# Side-chain replacements in a minibinder against a bacterial single-stranded DNA-binding protein

The target was a bacterial single-stranded DNA-binding protein, or possibly one domain of it.

Target sequence: MNKVFLTGKVQGKPEVVYTPKGERIVMFPLWVEEGDFSIDVVFVDREGTPYPADTAKAGVMVGGSLARVPGKGRDALRLTAKKILWMEE

The site lay mainly on target strands, including Phe5, Met61 to Gly64 and Lys82 to Trp86, with Lys3, Glu34 and the tail from Met87 to Glu89 alongside.

Starting 74-residue binder: DPGATRSVVNKSKNIAVVLEVKNGEVSVTMYLNVPGLSKKERKLVREQKKFFRDFFGVEAKEIPVTAEEIAAIN

Folding the sequences together gives this model.
């Protein structure tokens, strides 16, 4: 089982990139106050989920799994989100 | 109870969302000051219920409360 649920605040501005196949990927660092850490979140947005235009420090609820960051050291992990909910302030 | 984990995962003036895990089971309780909910807050409540249904497979329990009762939730 690899199932993670986190709540926190977006650090910085989310980036939107597209894969060579045209998949929309949303990426941002998530600050998790309860654990005093930051983790990179990657979300493949297949449903065209709207997100706030100004998402800096926006609250967010994320459910997904941990995965190794491609091309970085074996100890680099990110959260691959399956579900994300943007909680506007 | 040493076998349970409880977390307040969303708290504002009119909404408190509490998630508990006991014996590997997730439960979600939403404490709502219903008269005070804005249109945006009502939409957020619906979206959070869907999130918990989709990700955890659980239906959130909704309990109407006052804003003072929400302020006391920890």

All structures and outcomes here were computed, and no affinity was measured. Every replacement was made in the binder. Each variant was built on and compared with the baseline, the best design up to that point.

## 1. Positions 51 and 55

Two helix residues were replaced: phenylalanine 51 to glutamate and phenylalanine 55 to methionine. Phe51 had contacted target Phe5, Met61, Val62 and Lys83 to Leu85. Phe55 had contacted target Lys3, Val4, Gly63, Gly64 and Lys83, with a backbone hydrogen bond to Lys3.

Predicted binding was greatly reduced. No reliable complex emerged, plausibly because a charge had entered a largely nonpolar patch while both rings were lost.

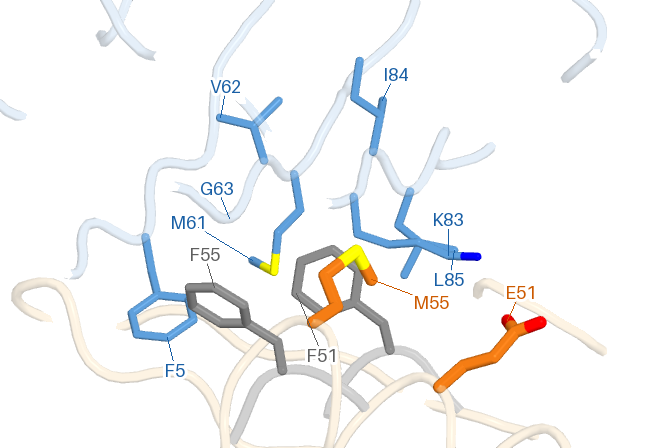
Phenylalanine 51 to glutamate and phenylalanine 55 to methionine near target Phe5, Met61 and Lys83, with old side chains gray, new ones orange and target residues blue. Only one of the repeated predictions is pictured each time, with dashes for its possible hydrogen bonds; the discussion ignores those that don't recur across predictions.

## 2. Positions 47 and 48

The helix replacements were glutamate 47 to aspartate and glutamine 48 to methionine. Both original residues had rested against target Leu85.

The pair was computed to be favorable and became the baseline. Both kept that contact, and Met48 also reached target Met61. Its flexible, nonpolar chain may have suited this hydrophobic surface better than an amide.

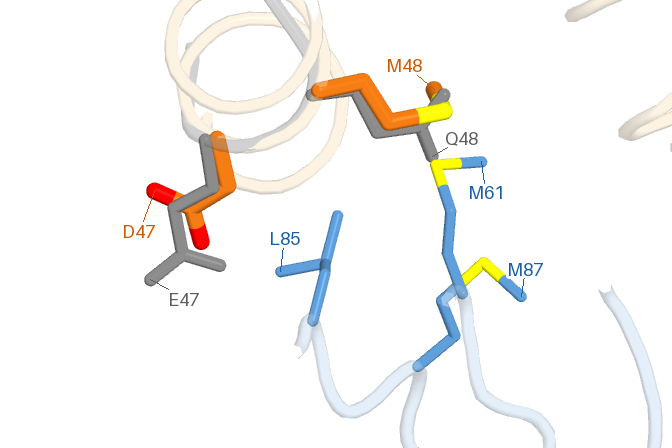
Glutamate 47 to aspartate and glutamine 48 to methionine near target Met61, Leu85 and Met87.

## 3. Positions 50 and 55

This variant combined lysine 50 to tryptophan with phenylalanine 55 to aspartate. Lys50, on the helix, had sat near the like-charged target Lys83, while Phe55 covered target Lys3, Val4, Gly63 and Gly64.

The combination was expected to reduce affinity sharply, and its placement was uncertain. Any relief of repulsion was perhaps outweighed by exchanging a broad ring for a small, charged group.

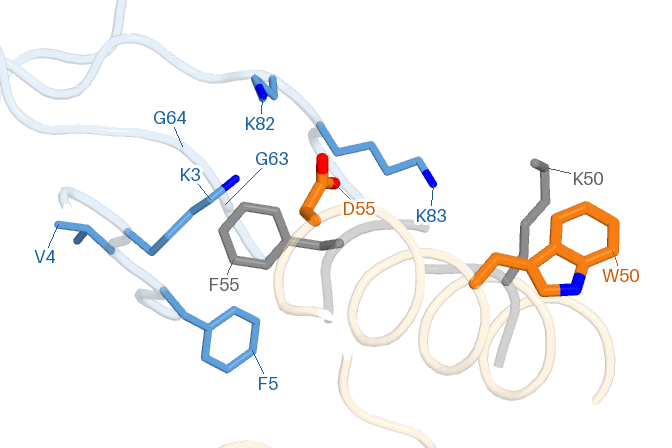
Lysine 50 to tryptophan and phenylalanine 55 to aspartate near target Lys3, Gly63 and Lys83.

## 4. Positions 10, 19 and 48

The replacements were asparagine 10 to serine, leucine 19 to lysine and methionine 48 to glutamate. Asn10, on the first strand, had grazed target Met87, and Leu19, on the second, had met target Phe5. Met48 had contacted target Met61 and Leu85.

Together they were computed to be highly unfavorable, with no dependable binding geometry. Two hydrophobic contacts had given way to charges, which are costly to shield from water.

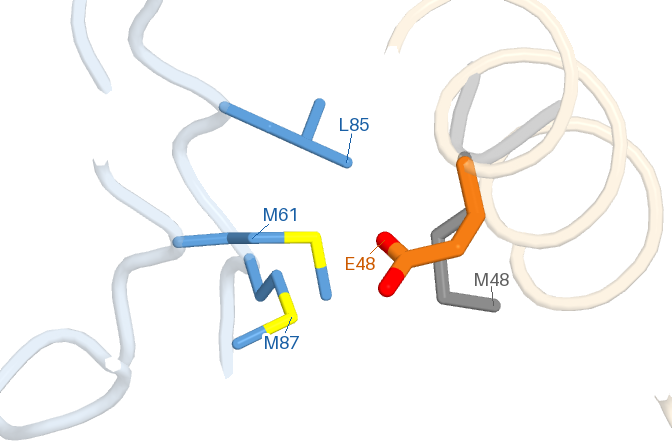
Methionine 48 to glutamate near target Met61, Leu85 and Met87, with the variant laid onto the earlier design's pose.

## 5. Positions 51 and 55

Phenylalanine 51 to tyrosine was paired with phenylalanine 55 to histidine. The original rings had covered the target strands around Phe5 and Gly63.

Predicted binding fell steeply, and the binder could not be positioned with confidence. Both new residues were aromatic but more polar, suggesting that a ring alone was insufficient at one or both positions.

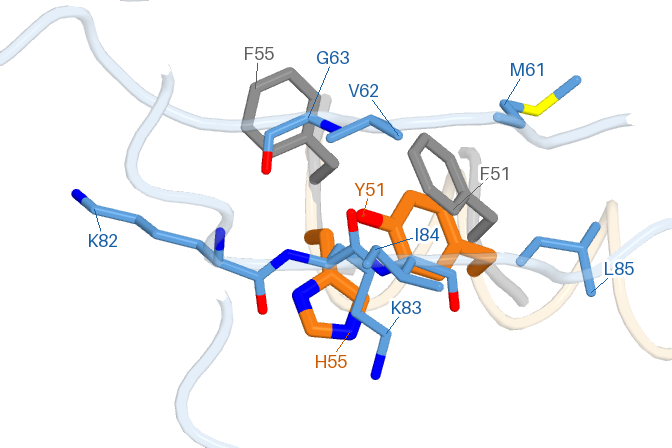
Phenylalanine 51 to tyrosine and phenylalanine 55 to histidine near target Met61, Gly63 and Lys83, with the variant laid onto the earlier design's pose.

## 6. Positions 52 and 55

Here the helix carried phenylalanine 52 to tyrosine and phenylalanine 55 to leucine. Phe52 had touched target Phe5 and Met61, and Phe55 had lain over target Gly63 and Gly64.

A large loss of affinity was expected, and no convincing complex formed. Branched leucine may have fitted poorly over the flat glycine surface, or the tyrosine hydroxyl may have lacked a partner.

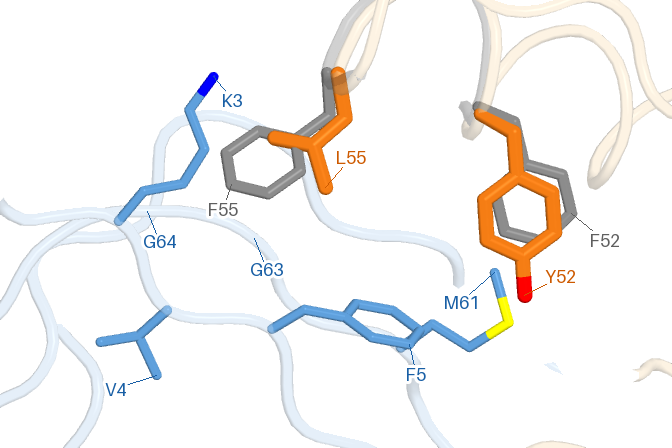
Phenylalanine 52 to tyrosine and phenylalanine 55 to leucine near target Phe5, Met61 and Gly63.

## 7. Positions 10 and 41

Asparagine 10 to phenylalanine accompanied glutamate 41 to glutamine. Asn10 had only brushed target Met87, and Glu41, on the helix, had no stable target contact.

Predicted binding was improved, and this variant became the baseline. Phe10 lay against target Met87 and Glu89, and Gln41 hydrogen-bonded to Glu89. Added nonpolar contact and one less negative charge near the acidic tail could both have helped.

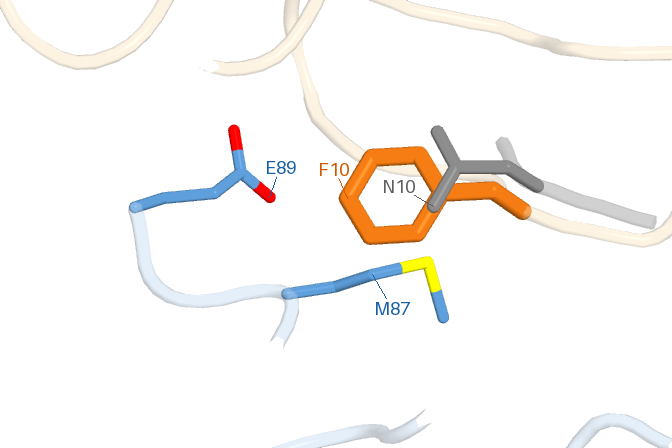
Asparagine 10 to phenylalanine near target Met87 and Glu89.

## 8. Positions 51 and 55

The next pair was phenylalanine 51 to tryptophan and phenylalanine 55 to glutamate. Both original rings had contacted target Phe5, with Phe51 extending to target Leu85 and Phe55 to target Lys3.

This was computed to be strongly unfavorable, leaving the binder's position unresolved. Excess bulk at 51, a buried charge at 55, or both could have been responsible.

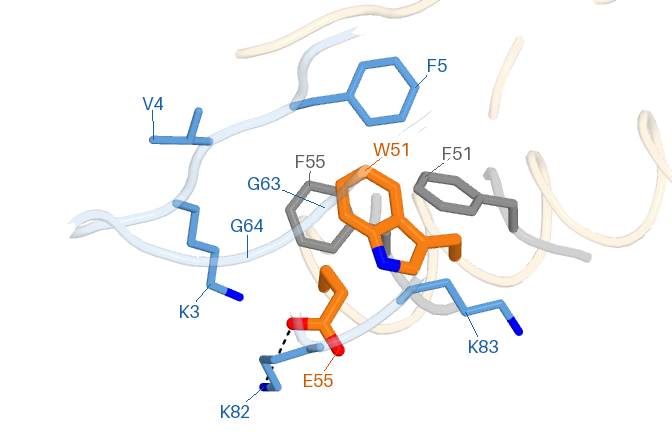
Phenylalanine 51 to tryptophan and phenylalanine 55 to glutamate near target Lys3, Phe5 and Lys83.

## 9. Positions 47 and 48

The replacements were aspartate 47 to tyrosine and methionine 48 to glycine. Both earlier residues had touched target Leu85, and Met48 also target Met61.

Predicted binding was much reduced. The new residues only skimmed Leu85, although binder Leu44 gained contact with it. Glycine probably left hydrophobic surface uncovered and may have loosened the helix.

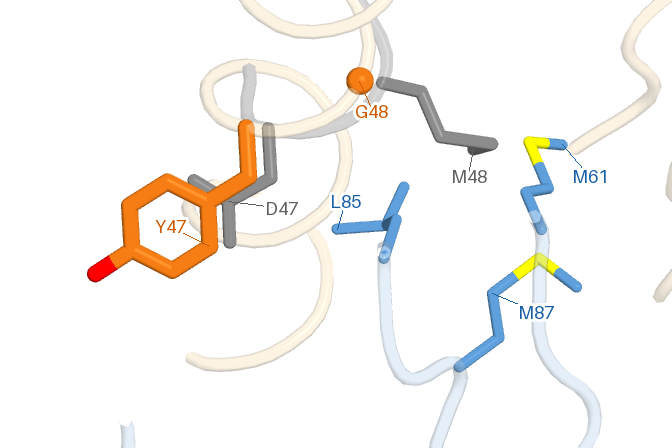
Aspartate 47 to tyrosine and methionine 48 to glycine near target Met61, Leu85 and Met87.

## 10. Position 36

A single loop replacement, glycine 36 to serine, altered a residue with no persistent target contact.

It was expected to enhance affinity and entered the baseline. Ser36 also stayed clear of the target, while binder Lys40 gained a salt bridge to target Glu88. Serine may have restricted the loop's motion, but the contacts did not establish a cause.

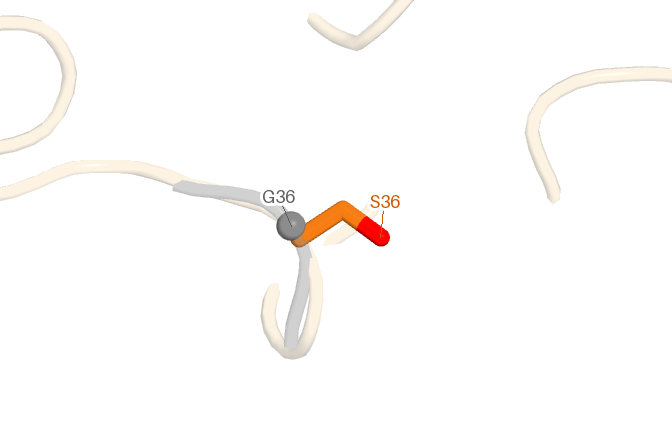
Glycine 36 to serine, with no target residue close enough to be drawn.

## 11. Positions 2 and 41

Proline 2 to serine was combined with glutamine 41 to glutamate. Pro2, in a loop, had no lasting target contact, whereas Gln41 had hydrogen-bonded to target Glu89.

The variant was computed to be unfavorable. Neither new residue engaged the target, binder Phe10 and Ser12 lost their contacts with Glu89, and binder Ser7 lost its hydrogen bond to target Glu34. Repulsion between Glu41 and the acidic tail was a plausible cause.

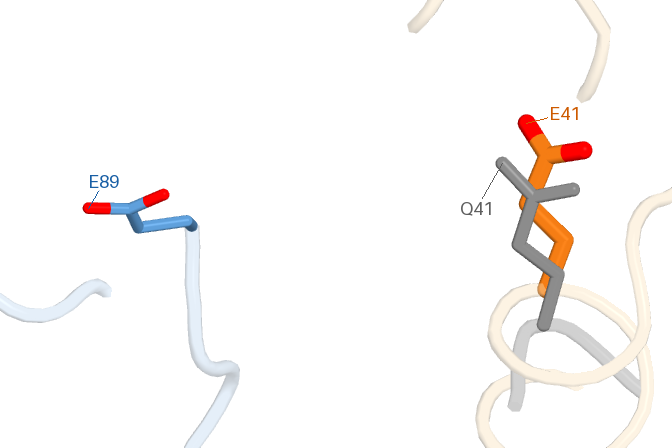
Glutamine 41 to glutamate near target Glu89.

## 12. Positions 51 and 56

This variant carried phenylalanine 51 to valine and phenylalanine 56 to methionine. Phe51 had bridged several target strands, and its helix neighbor Phe56 had touched target Phe5.

Predicted binding was reduced. Met56 retained Phe5, but Val51 reached only target Met61 and Leu85. Valine's nonpolar character may have preserved the binding mode, though it appeared too small to cover the patch.

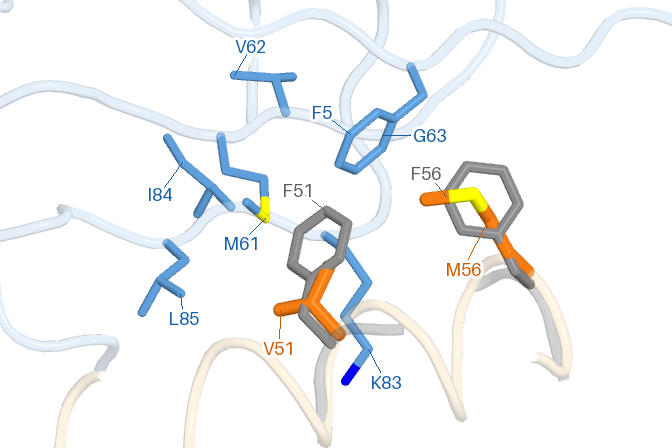
Phenylalanine 51 to valine and phenylalanine 56 to methionine near target Phe5, Met61 and Leu85.

## 13. Position 40

The sole replacement was lysine 40 to asparagine, on the helix. Lys40 had contacted target Glu88 and Glu89, forming a salt bridge with the former.

Predicted binding was essentially unchanged, and the baseline was retained. Asn40 made only marginal contact with either glutamate. The salt bridge therefore seemed to contribute little, as is common for ion pairs exposed to water.

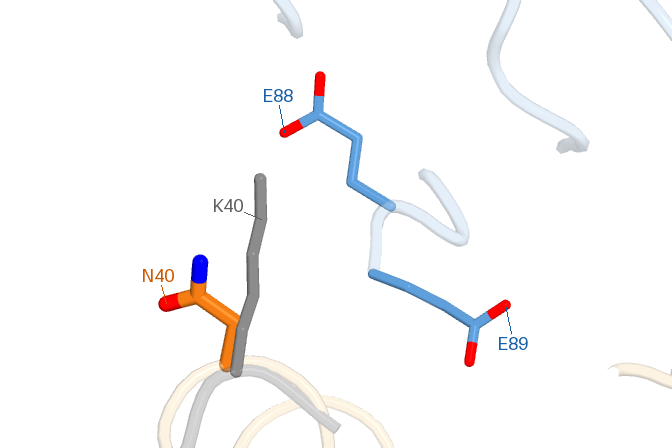
Lysine 40 to asparagine near target Glu88 and Glu89.

## 14. Positions 48, 52 and 54

Three helix replacements came together: methionine 48 to valine, phenylalanine 52 to methionine and aspartate 54 to tryptophan. Met48 had touched target Met61 and Leu85, Phe52 had touched target Phe5 and Met61, and Asp54 had formed a salt bridge with target Lys83.

The set was computed to be favorable and was adopted as the baseline. Val48 contacted target Met87 instead, Met52 kept both partners, and Trp54 lay against target Gly63, Lys82 and Lys83. Its broad ring may have benefited from covering the lysines' hydrocarbon stems.

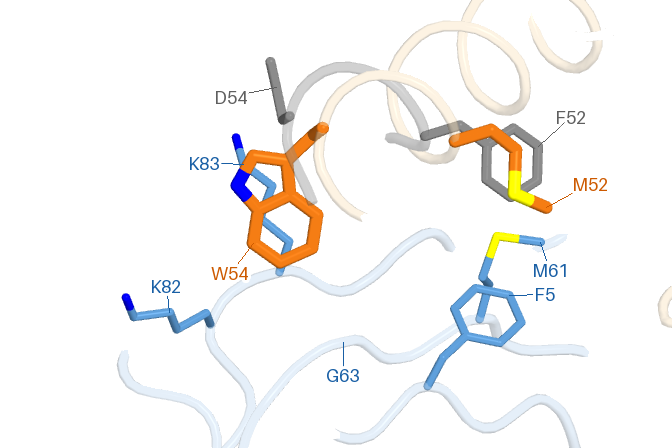
Phenylalanine 52 to methionine and aspartate 54 to tryptophan near target Phe5, Met61, Lys82 and Lys83.

## 15. Position 54

Tryptophan 54 to aspartate was tested alone, removing the ring that had contacted target Gly63, Lys82 and Lys83.

The reversal was expected to reduce affinity. Asp54 restored the Lys83 salt bridge but reached neither of the other residues, and binder Phe51 also lost Gly63. This isolated a contribution from tryptophan, whose coverage apparently mattered more than the ion pair.

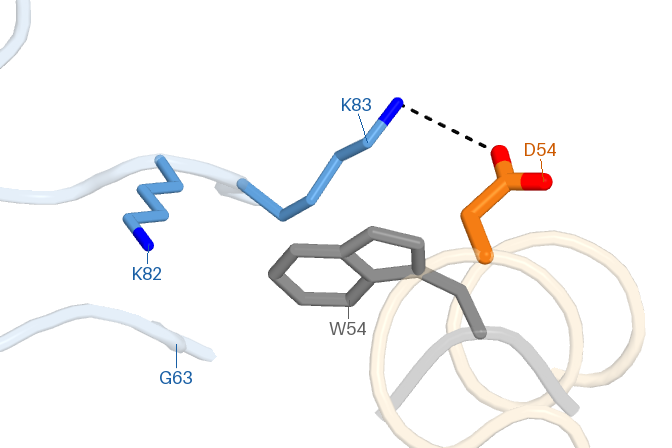
Tryptophan 54 to aspartate near target Gly63, Lys82 and Lys83.

## 16. Positions 6 and 51

Arginine 6 to isoleucine was paired with phenylalanine 51 to tryptophan. Arg6, on the first strand, had lightly touched target Glu34, while Phe51 sat among target Phe5, Met61 to Gly63 and Lys83 to Leu85.

Predicted binding dropped sharply, with no trustworthy arrangement of the complex. Crowding by tryptophan seemed likelier than the loss of a faint arginine contact, although the two were not separated.

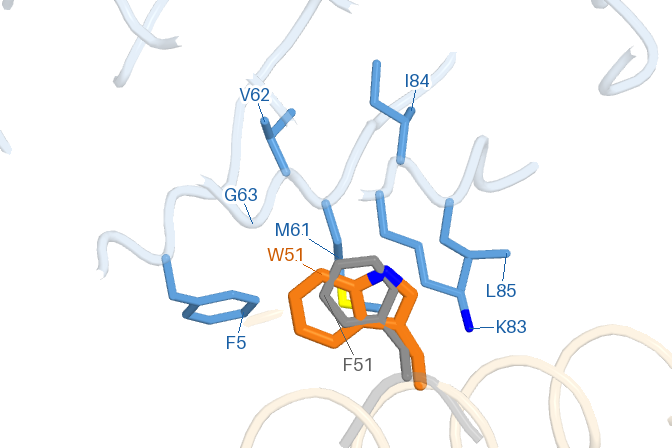
Phenylalanine 51 to tryptophan near target Phe5, Met61, Lys83 and Leu85.

## 17. Position 47

The replacement aspartate 47 to histidine changed a residue lying against target Leu85.

It was computed to be about neutral, so Asp47 stayed. His47 made the same contact, suggesting that this position did not require a negative charge.

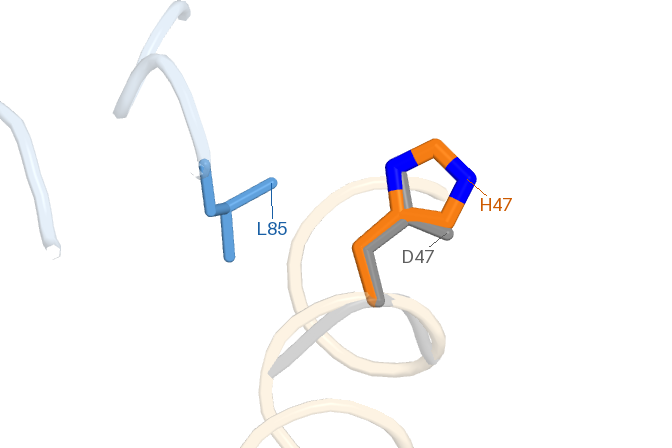
Aspartate 47 to histidine near target Leu85.

## 18. Positions 7, 51 and 55

The replacements were serine 7 to histidine, phenylalanine 51 to tyrosine and phenylalanine 55 to tyrosine. Ser7, on the first strand, had hydrogen-bonded to target Glu34, and both rings had touched target Phe5 and Gly63.

The combination was computed to be very unfavorable. His7 kept the Glu34 bond. Tyr51 hydrogen-bonded to the target backbone at Gly63 and Lys83, and Tyr55 at Val4 and Phe5, but binder Ser12 and Gln41 lost their bonds to target Glu89. The new hydrogen bonds may not have repaid the cost of burying two hydroxyls.

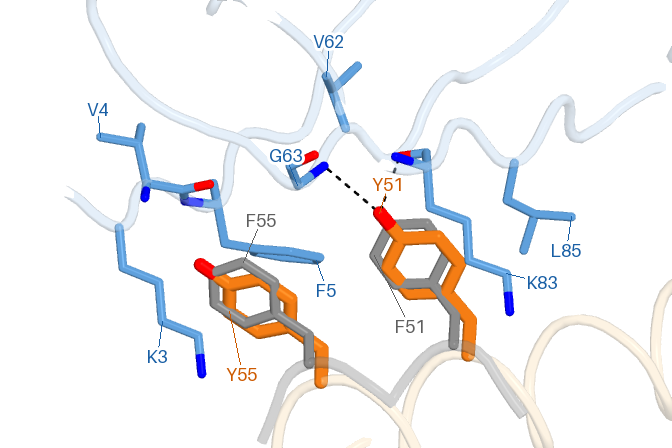
Phenylalanine 51 to tyrosine and phenylalanine 55 to tyrosine near target Val4, Phe5, Gly63 and Lys83.

## The final design and the target's preferences

Variant 14 was the best design overall: DPGATRSVVFKSKNIAVVLEVKNGEVSVTMYLNVPSLSKKQRKLVRDVKKFMRWFFGVEAKEIPVTAEEIAAIN

It differed from the start at Phe10, Ser36, Gln41, Asp47, Val48, Met52 and Trp54. Its predicted binding was greatly improved, and its interface was modelled with confidence.

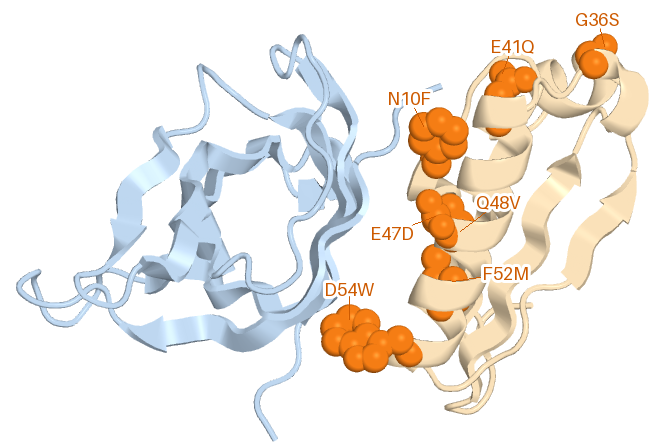
The whole final complex, with the target pale blue, the binder pale orange and side chains that differ from the start as orange spheres.

The predictions favored a hydrophobic helix face across the target strands, centered on binder Phe51 and Phe55. Every variant altering either was computed to be unfavorable, although each also carried another replacement. Binder Leu19, Met52 and Phe56 added nonpolar cover over target Phe5. Position 48 appeared to suit a nonpolar side chain such as methionine or valine, and position 54 preferred tryptophan to aspartate beside target Lys82 and Lys83.

At the target's tail, the predictions favored binder Phe10 together with a neutral hydrogen-bond donor at 41. Serine was preferred to glycine at 36 for unclear reasons, while positions 40 and 47 each tolerated an alternative. The predictions argued against charges in the hydrophobic patch, polar or resized side chains at 51 and 55, glycine at 48, and an acidic residue at 41 facing target Glu89.